Designing a nanobody against a DUF5655 domain-containing protein from Armatimonadota

Target sequence: MMIPSLFEGRPKASEIYGSLVPVLNALGAHSVEEKKSSLHVVAGRAAFLGVHPRKDGLRLNLVLARQLAGPRVAKAEQVSAKRYHNEVDIKDVGEIDEELRAWISEAYSRVTSG

Starting nanobody: QVQLVESGGGLVRPGGSLRLSCAASGSGADTYVLGWYRQAPGKQRELVARIKFLGSTKYADSVKGRFTISRDNAKNAVYLQMNSLKPEDTAVYYCNAKGSYLDGREYWGQGTQVTVSS

A model of the two together, with the target as the first chain:
């Protein structure tokens, strides 16, 4: 069994992550680093996305050069001069929409464009 | 790599004041949390105060109202103003820098001695 312990007991998070994987693969070269409580998705020079399984879904941390706003954004914080952590809760596969895909692509481009 | 350089320690009488300084230098000196820890002889190292990039602070209960942490993001520096010092504040004080959640890195200074004594 190759299911990470990170998703143990969290079938909704696993389902949503399964739908997120094709989105990540469409971006280009990347790697996924499993940590104690999250996955760090890495490309180019840095991690651009954190994935936290929750009982009712996933919390994503999108690393951007700007702060996101709006009702989907659970928390946004400037963590350095050039980086903002933007946390978004995803509770259903249908919430992986054009807007979220665009945000993920923006985060990916930030770390892969020189 | 990030290097932390502390200054400002010394010997002071009870009721006195000291100001500790620490600058983070080196390639990639982009620190989210800066802070001060202290360790007295025979004791475990404990948090004194820490400050996040936008100024959010946390203090140990034993120093609230007496110590003030601040940071200068342009210089990547952190300061600890220590007022109304007591003998129990005697310890080696360590500067600490920690990256954000996705950064994962943590750095420590070599420490500076603070002695509060008659």
């Amino acid at each position: 069994m190759m299911i990470p312990s990170l998703f143990e007991g969290r079938p909704k998070a696993s389902e949503i992550y399964g739908s997120l994987v094709p989105v990540l693969n469409a971006l280009g070269a990347h790697s996924v680093e499993e940590k104690k409580s999250s996955l760090h998705v890495v490309a180019g020079r840095a991690a651009f996305l954190g994935v936290h399984p929750r009982k009712d879904g996933l919390r994503l941390n999108l690393v951007l050069a700007r702060q996101l706003a709006g009702p989907r954004v659970a928390k946004a914080e400037q963590v350095s001069a050039k980086r903002y952590h933007n946390e978004v809760d995803i509770k259903d596969v249908g919430e992986i929409d054009e807007e979220l895909r665009a945000w993920i692509s923006e985060a990916y481009s930030r770390v892969t464009s020189g | 790599q990030v290097q932390l350089v502390e200054s400002g320690g010394g010997l002071v009488r009870p009721g006195g004041s000291l100001r500790l300084s620490c600058a983070a230098s080196g390639s990639g000196a982009d620190t989210y949390v800066l802070g001060w820890y202290r360790q007295a002889p025979g004791k475990q190292r404990e948090l004194v105060a820490r400050i996040k990039f936008l100024g959010s602070t946390k203090y140990a209960d034993s120093v609230k109202g007496r110590f003030t942490i601040s940071r200068d993001n342009a210089k990547n520096a952190v300061y600890l103003q220590m007022n109304s010092l007591k003998p129990e504040d005697t310890a080696v004080y360590y500067c600490n820098a920690k990256g954000s959640y996705l950064d994962g890195r943590e750095y420590w200074g070599q420490g500076t001695q603070v002695t509060v004594s008659s």

The site lies mainly on target strands, taking in H40, L49, H52, N61 and the stretch from E77 to H85. The nanobody meets it with D30 and Y32 in CDR1, F53 in CDR2, and S100, Y101 and L102 in CDR3. Numbering is sequential along each chain, not an antibody scheme.

All structures and outcomes here are model predictions, so experiments might show something different. Each candidate makes its changes to the nanobody's parent sequence, meaning the best design so far.

1. F53V shrinks a CDR2 side chain that lies against target Q78, V79 and S80. The candidate scores far below the parent sequence, with no reliable binding pose. Valine is probably too short to cover this stretch of strand.

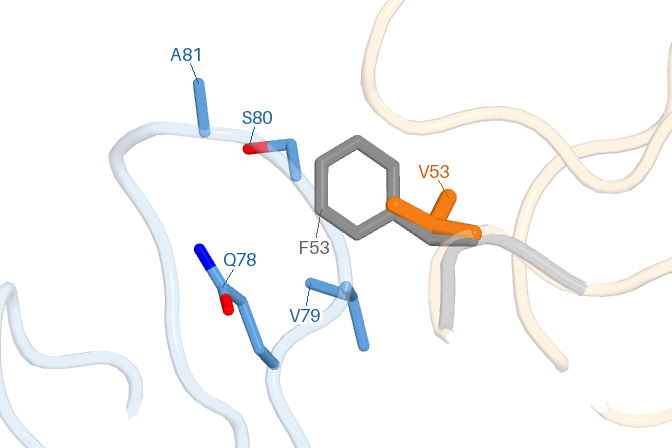
F53V overlaid on the parent's pose by target Q78 to A81, with the old side chain gray, the new one orange and target residues blue. Each close-up shows one of several predicted models, with close polar atoms joined by dashes; the description keeps to bonds found in a majority of the models.

2. F53L puts a larger aliphatic residue in place of the same ring over target Q78 to S80. It also scores far below the parent, and its placement is uncertain. Hydrophobicity alone seems insufficient, and the ring's broad, flat face may be what matters.

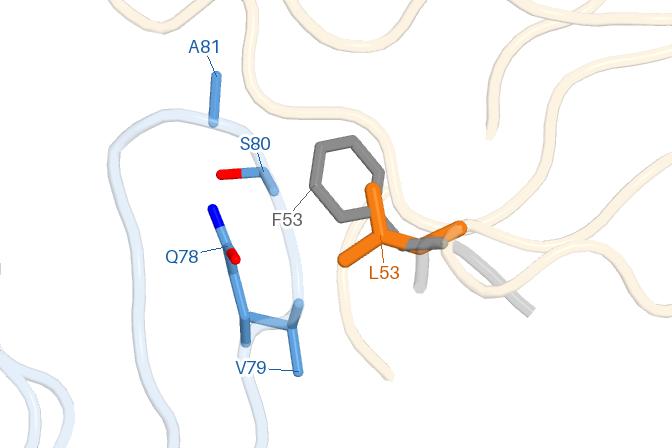
F53L beside target Q78, V79, S80 and A81.

3. S100P replaces a CDR3 serine that touches target V79 and hydrogen bonds to R83 and H85. This scores above the parent and is carried forward. Proline rests against the same residues without those hydrogen bonds, while nanobody L102 gains target G50 and Y101 leaves H85. A snug ring and a stiffer loop plausibly outweigh the lost bonds.

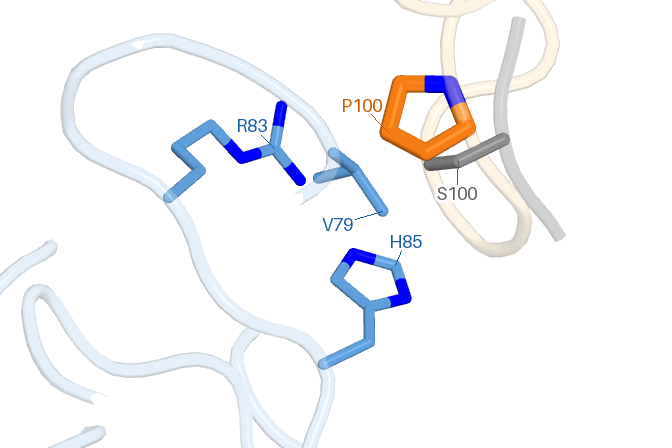
S100P with target V79, R83 and H85.

4. Y32L and F53L come together. Y32 touches target E77 and V79 and hydrogen bonds to E77, while F53 covers Q78 to S80. The pair lands far below the parent, without a dependable pose. F53L did this badly alone, so we learn little about Y32L.

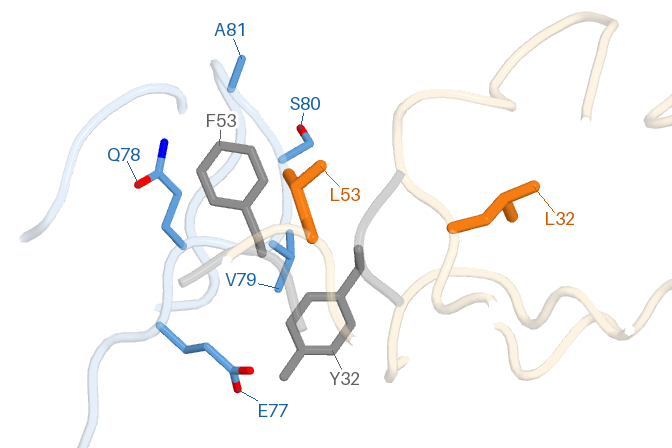
Y32L and F53L along target E77 to A81.

5. Y32E is paired with Y101V. Y32 sits on target E77 and V79, and Y101 hydrogen bonds to S38, H40 and H52 and leans on N61. The result scores far below the parent, and no clear pose emerges. Glutamate might be repelled by target E77, but the two effects cannot be separated.

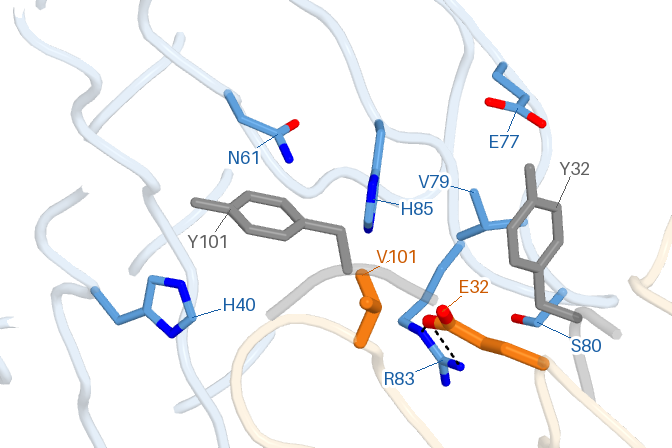
Y32E and Y101V, with target residues including H40, N61, E77 and V79.

6. L54Q changes a residue that only grazes target Q78, and Y101T removes the tyrosine bonded to S38, H40 and H52. Together they score above the parent, and both are kept. Q54 settles against Q78, T101 just brushes H40, and nanobody L102 picks up N61. The tyrosine's network is evidently dispensable here, though neither change can claim the gain alone.

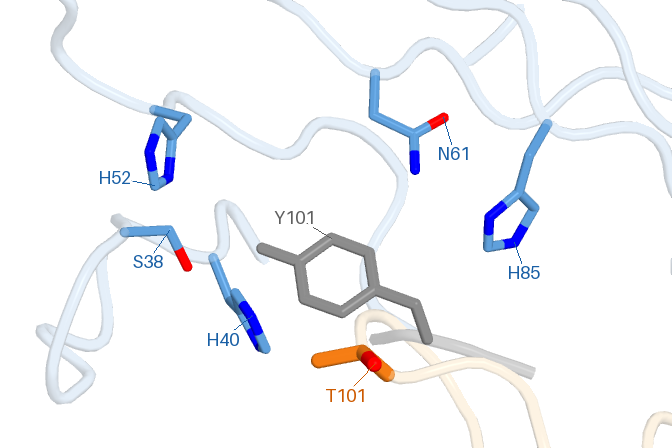
Y101T near target S38, H40, H52, N61 and H85.

7. F53P and L102K alter two hydrophobic contacts. F53 now spans target Q78 to A81, and L102 nestles among H40, A47, L49, G50, N61, V63 and H85. This candidate falls far below the parent, with no trustworthy pose. Losing the ring or putting a charge into a largely nonpolar patch could each explain that.

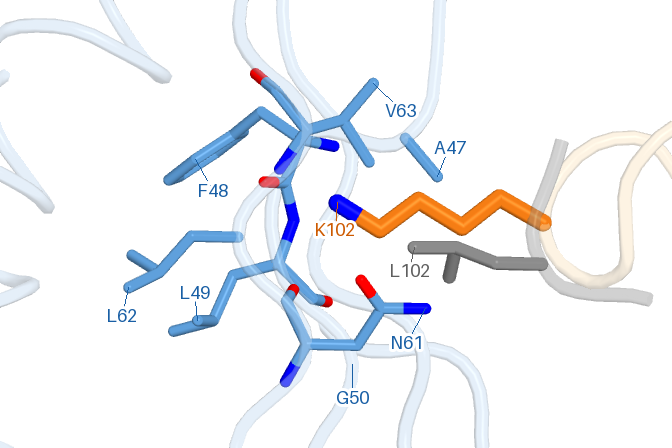
L102K overlaid on the parent's pose, near target A47, L49, G50, N61 and V63.

8. G104P replaces a CDR3 glycine that has no consistent contact with the target. It scores above the parent and is retained. Proline makes no lasting contact either, and nanobody L102 loses target V63, so contacts do not explain the gain. A less flexible loop is one possibility.

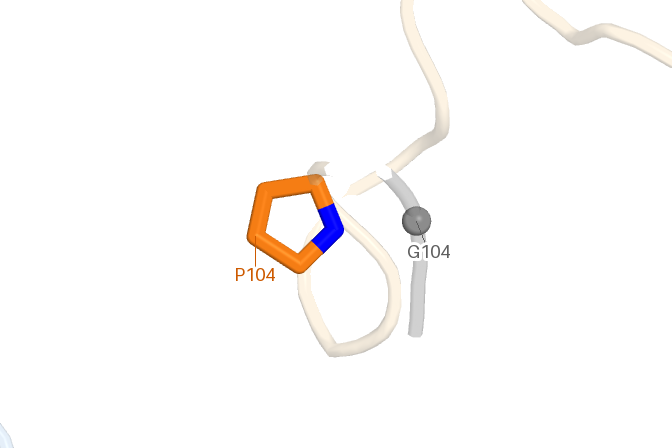
G104P, with no target residue near enough to draw.

9. L102Y enlarges the leucine that sits among target H40, A47, L49, G50, N61 and H85. The candidate scores below the parent. Tyrosine reaches H52 and V63 and hydrogen bonds to H52 and N61, but loses L49. Leucine's shape probably suits this patch better, despite the added bonds.

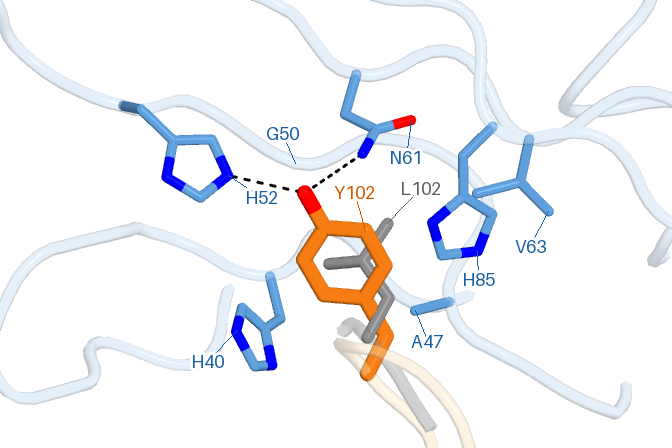
L102Y among target H40, A47, G50, H52, N61, V63 and H85.

10. P100N swaps out the proline resting on target V79, R83 and H85. It comes in far below the parent. Asparagine keeps V79 and H85 but loses R83, and a salt bridge from nanobody D103 to target R83 disappears too. Proline may be holding the loop in the shape that bridge needs.

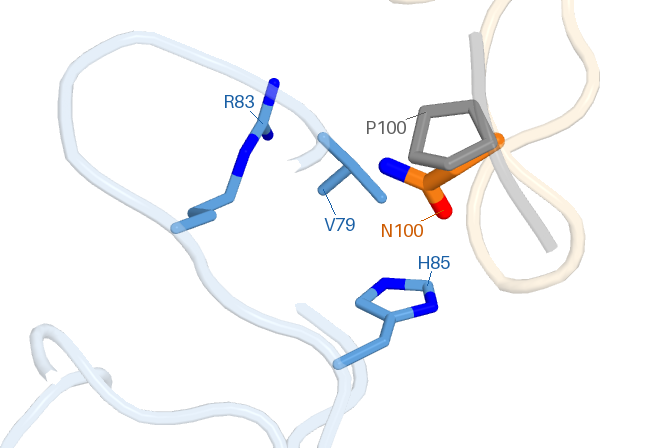
P100N with target V79, R83 and H85.

11. Y32S trims the tyrosine on target E77 and V79, while Q54R replaces the glutamine against Q78. This pair scores above the parent and goes forward. S32 hydrogen bonds to the V79 backbone, and R54 lies against E77, a sensible neighbor for a positive charge, though no salt bridge is seen. Elsewhere, nanobody D30 gains contact with target K82, including its backbone, and the T101 backbone bonds to H85 as L102 leaves it. The smaller residue may let the loops sit closer, but the credit belongs to the pair.

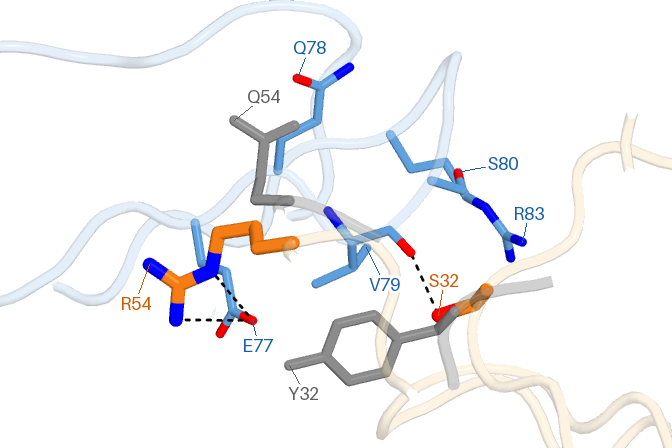
Y32S and Q54R beside target E77, Q78, V79, S80 and R83.

12. D30W and T31V change neighbors in CDR1. D30 hydrogen bonds to target S80 and the A81 and K82 backbone and forms a salt bridge with R83, while T31 only skims V79 to A81. The candidate scores far below the parent and cannot be placed reliably. Losing the aspartate's network is the likelier cause, although T31V may contribute.

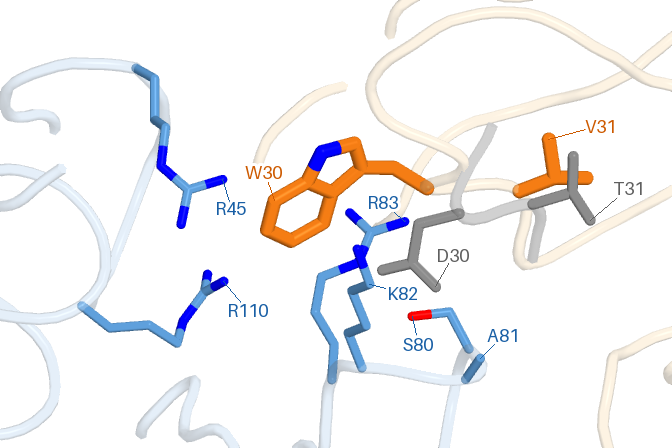
D30W and T31V overlaid on the parent's pose, near target S80 to R83.

13. P100M puts a long, flexible side chain where proline meets target V79, R83 and H85. It scores below the parent. Methionine retains only V79, and the bond from the nanobody's T101 backbone to H85 is lost. As with serine and asparagine, the missing ingredient seems to be proline's compact rigidity.

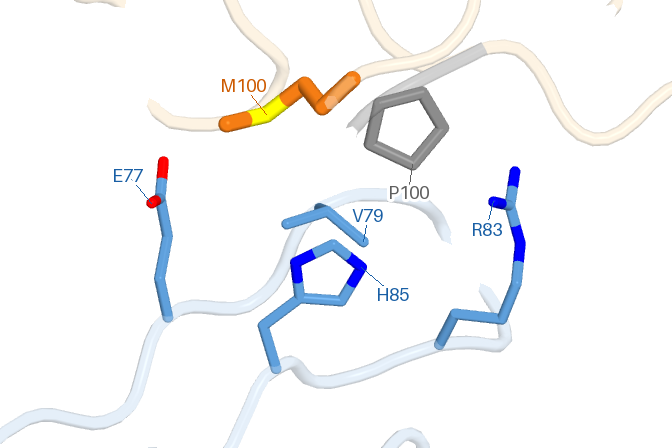
P100M near target E77, V79, R83 and H85.

14. D30T changes only the aspartate that engages target S80 to R83. Far below the parent is where it scores, with no convincing pose. Threonine can hydrogen bond but cannot form a salt bridge, which suggests that this loop needs the carboxylate's charge and geometry.

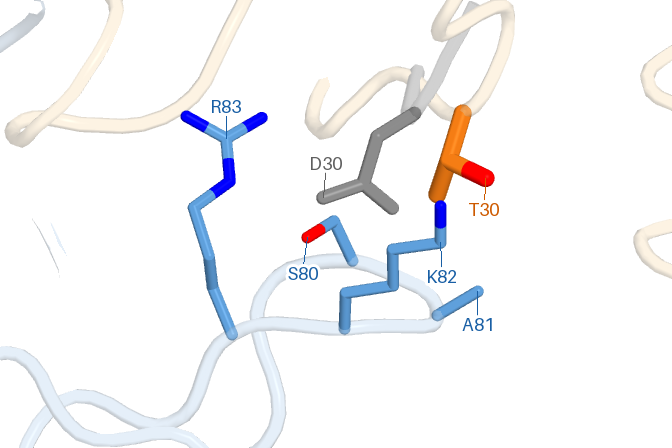
D30T overlaid on the parent's pose beside target S80, A81, K82 and R83.

15. L102H replaces the leucine lying on target H40, A47, L49, G50 and N61. This scores far below the parent. Histidine hydrogen bonds to H40 and N61 but gives up A47, L49 and G50, and the T101 backbone bond to H85 goes too. As with tyrosine, polar bonds apparently fail to replace a nonpolar fit.

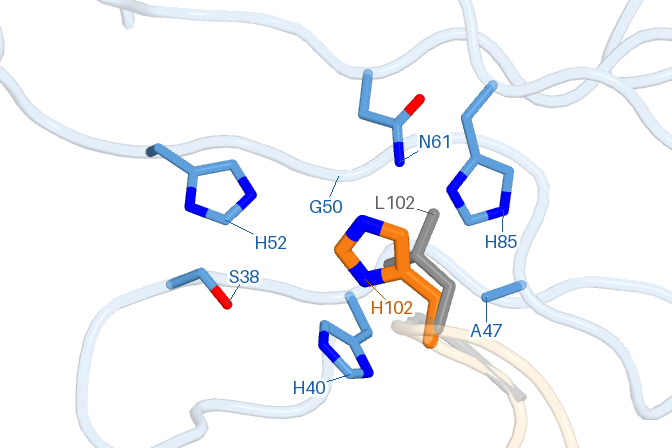
L102H near target H40, A47, G50, N61 and H85.

16. T31D and L102S combine a change at the threonine skimming target V79 to A81 with one at the leucine on the A47, L49 and G50 patch. The pair scores far below the parent, leaving the pose unresolved. Serine would probably leave that patch uncovered, but T31D is never tested alone.

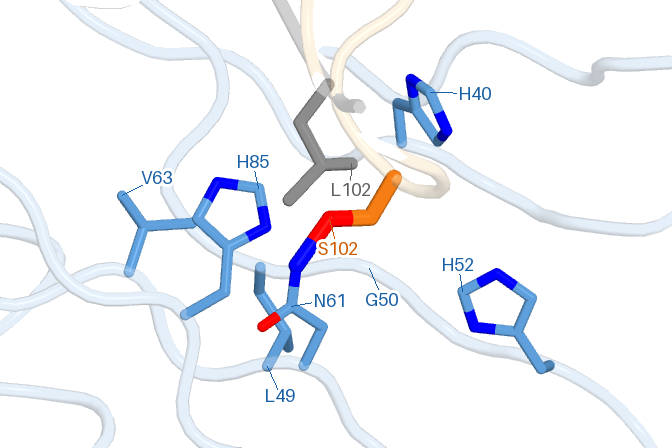
L102S near target H40, L49, G50, N61 and V63.

The best design overall is candidate 8 with the changes of candidate 11 added. Relative to the start it carries Y32S, L54R, S100P, Y101T and G104P, and it scores far above that design, with a confidently predicted interface.

Final nanobody: QVQLVESGGGLVRPGGSLRLSCAASGSGADTSVLGWYRQAPGKQRELVARIKFRGSTKYADSVKGRFTISRDNAKNAVYLQMNSLKPEDTAVYYCNAKGPTLDPREYWGQGTQVTVSS

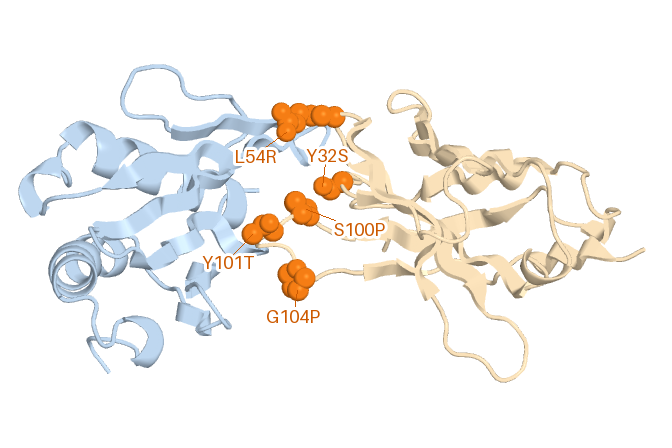
The final complex, with the target pale blue, the nanobody pale orange and the changed side chains as orange spheres.

For this target, the predictions favor aspartate at nanobody position 30 for the S80 to R83 loop, phenylalanine at 53 over Q78 to A81, and leucine at 102 on the patch around A47, L49 and G50. They favor proline at 100 against target V79, R83 and H85, and another at 104, probably for loop shape. Nanobody D103 adds a salt bridge to target R83, while R105 sits near that same positive charge and remains untested.

Small hydroxyl side chains at 32 and 101 allow hydrogen bonds involving backbone atoms, and arginine at 54 suits target E77, although each arrives as part of a pair. The predictions argue against removing the charge at 30, using aliphatic residues at 53, replacing proline at 100, or trading the nonpolar fit at 102 for extra hydrogen bonds.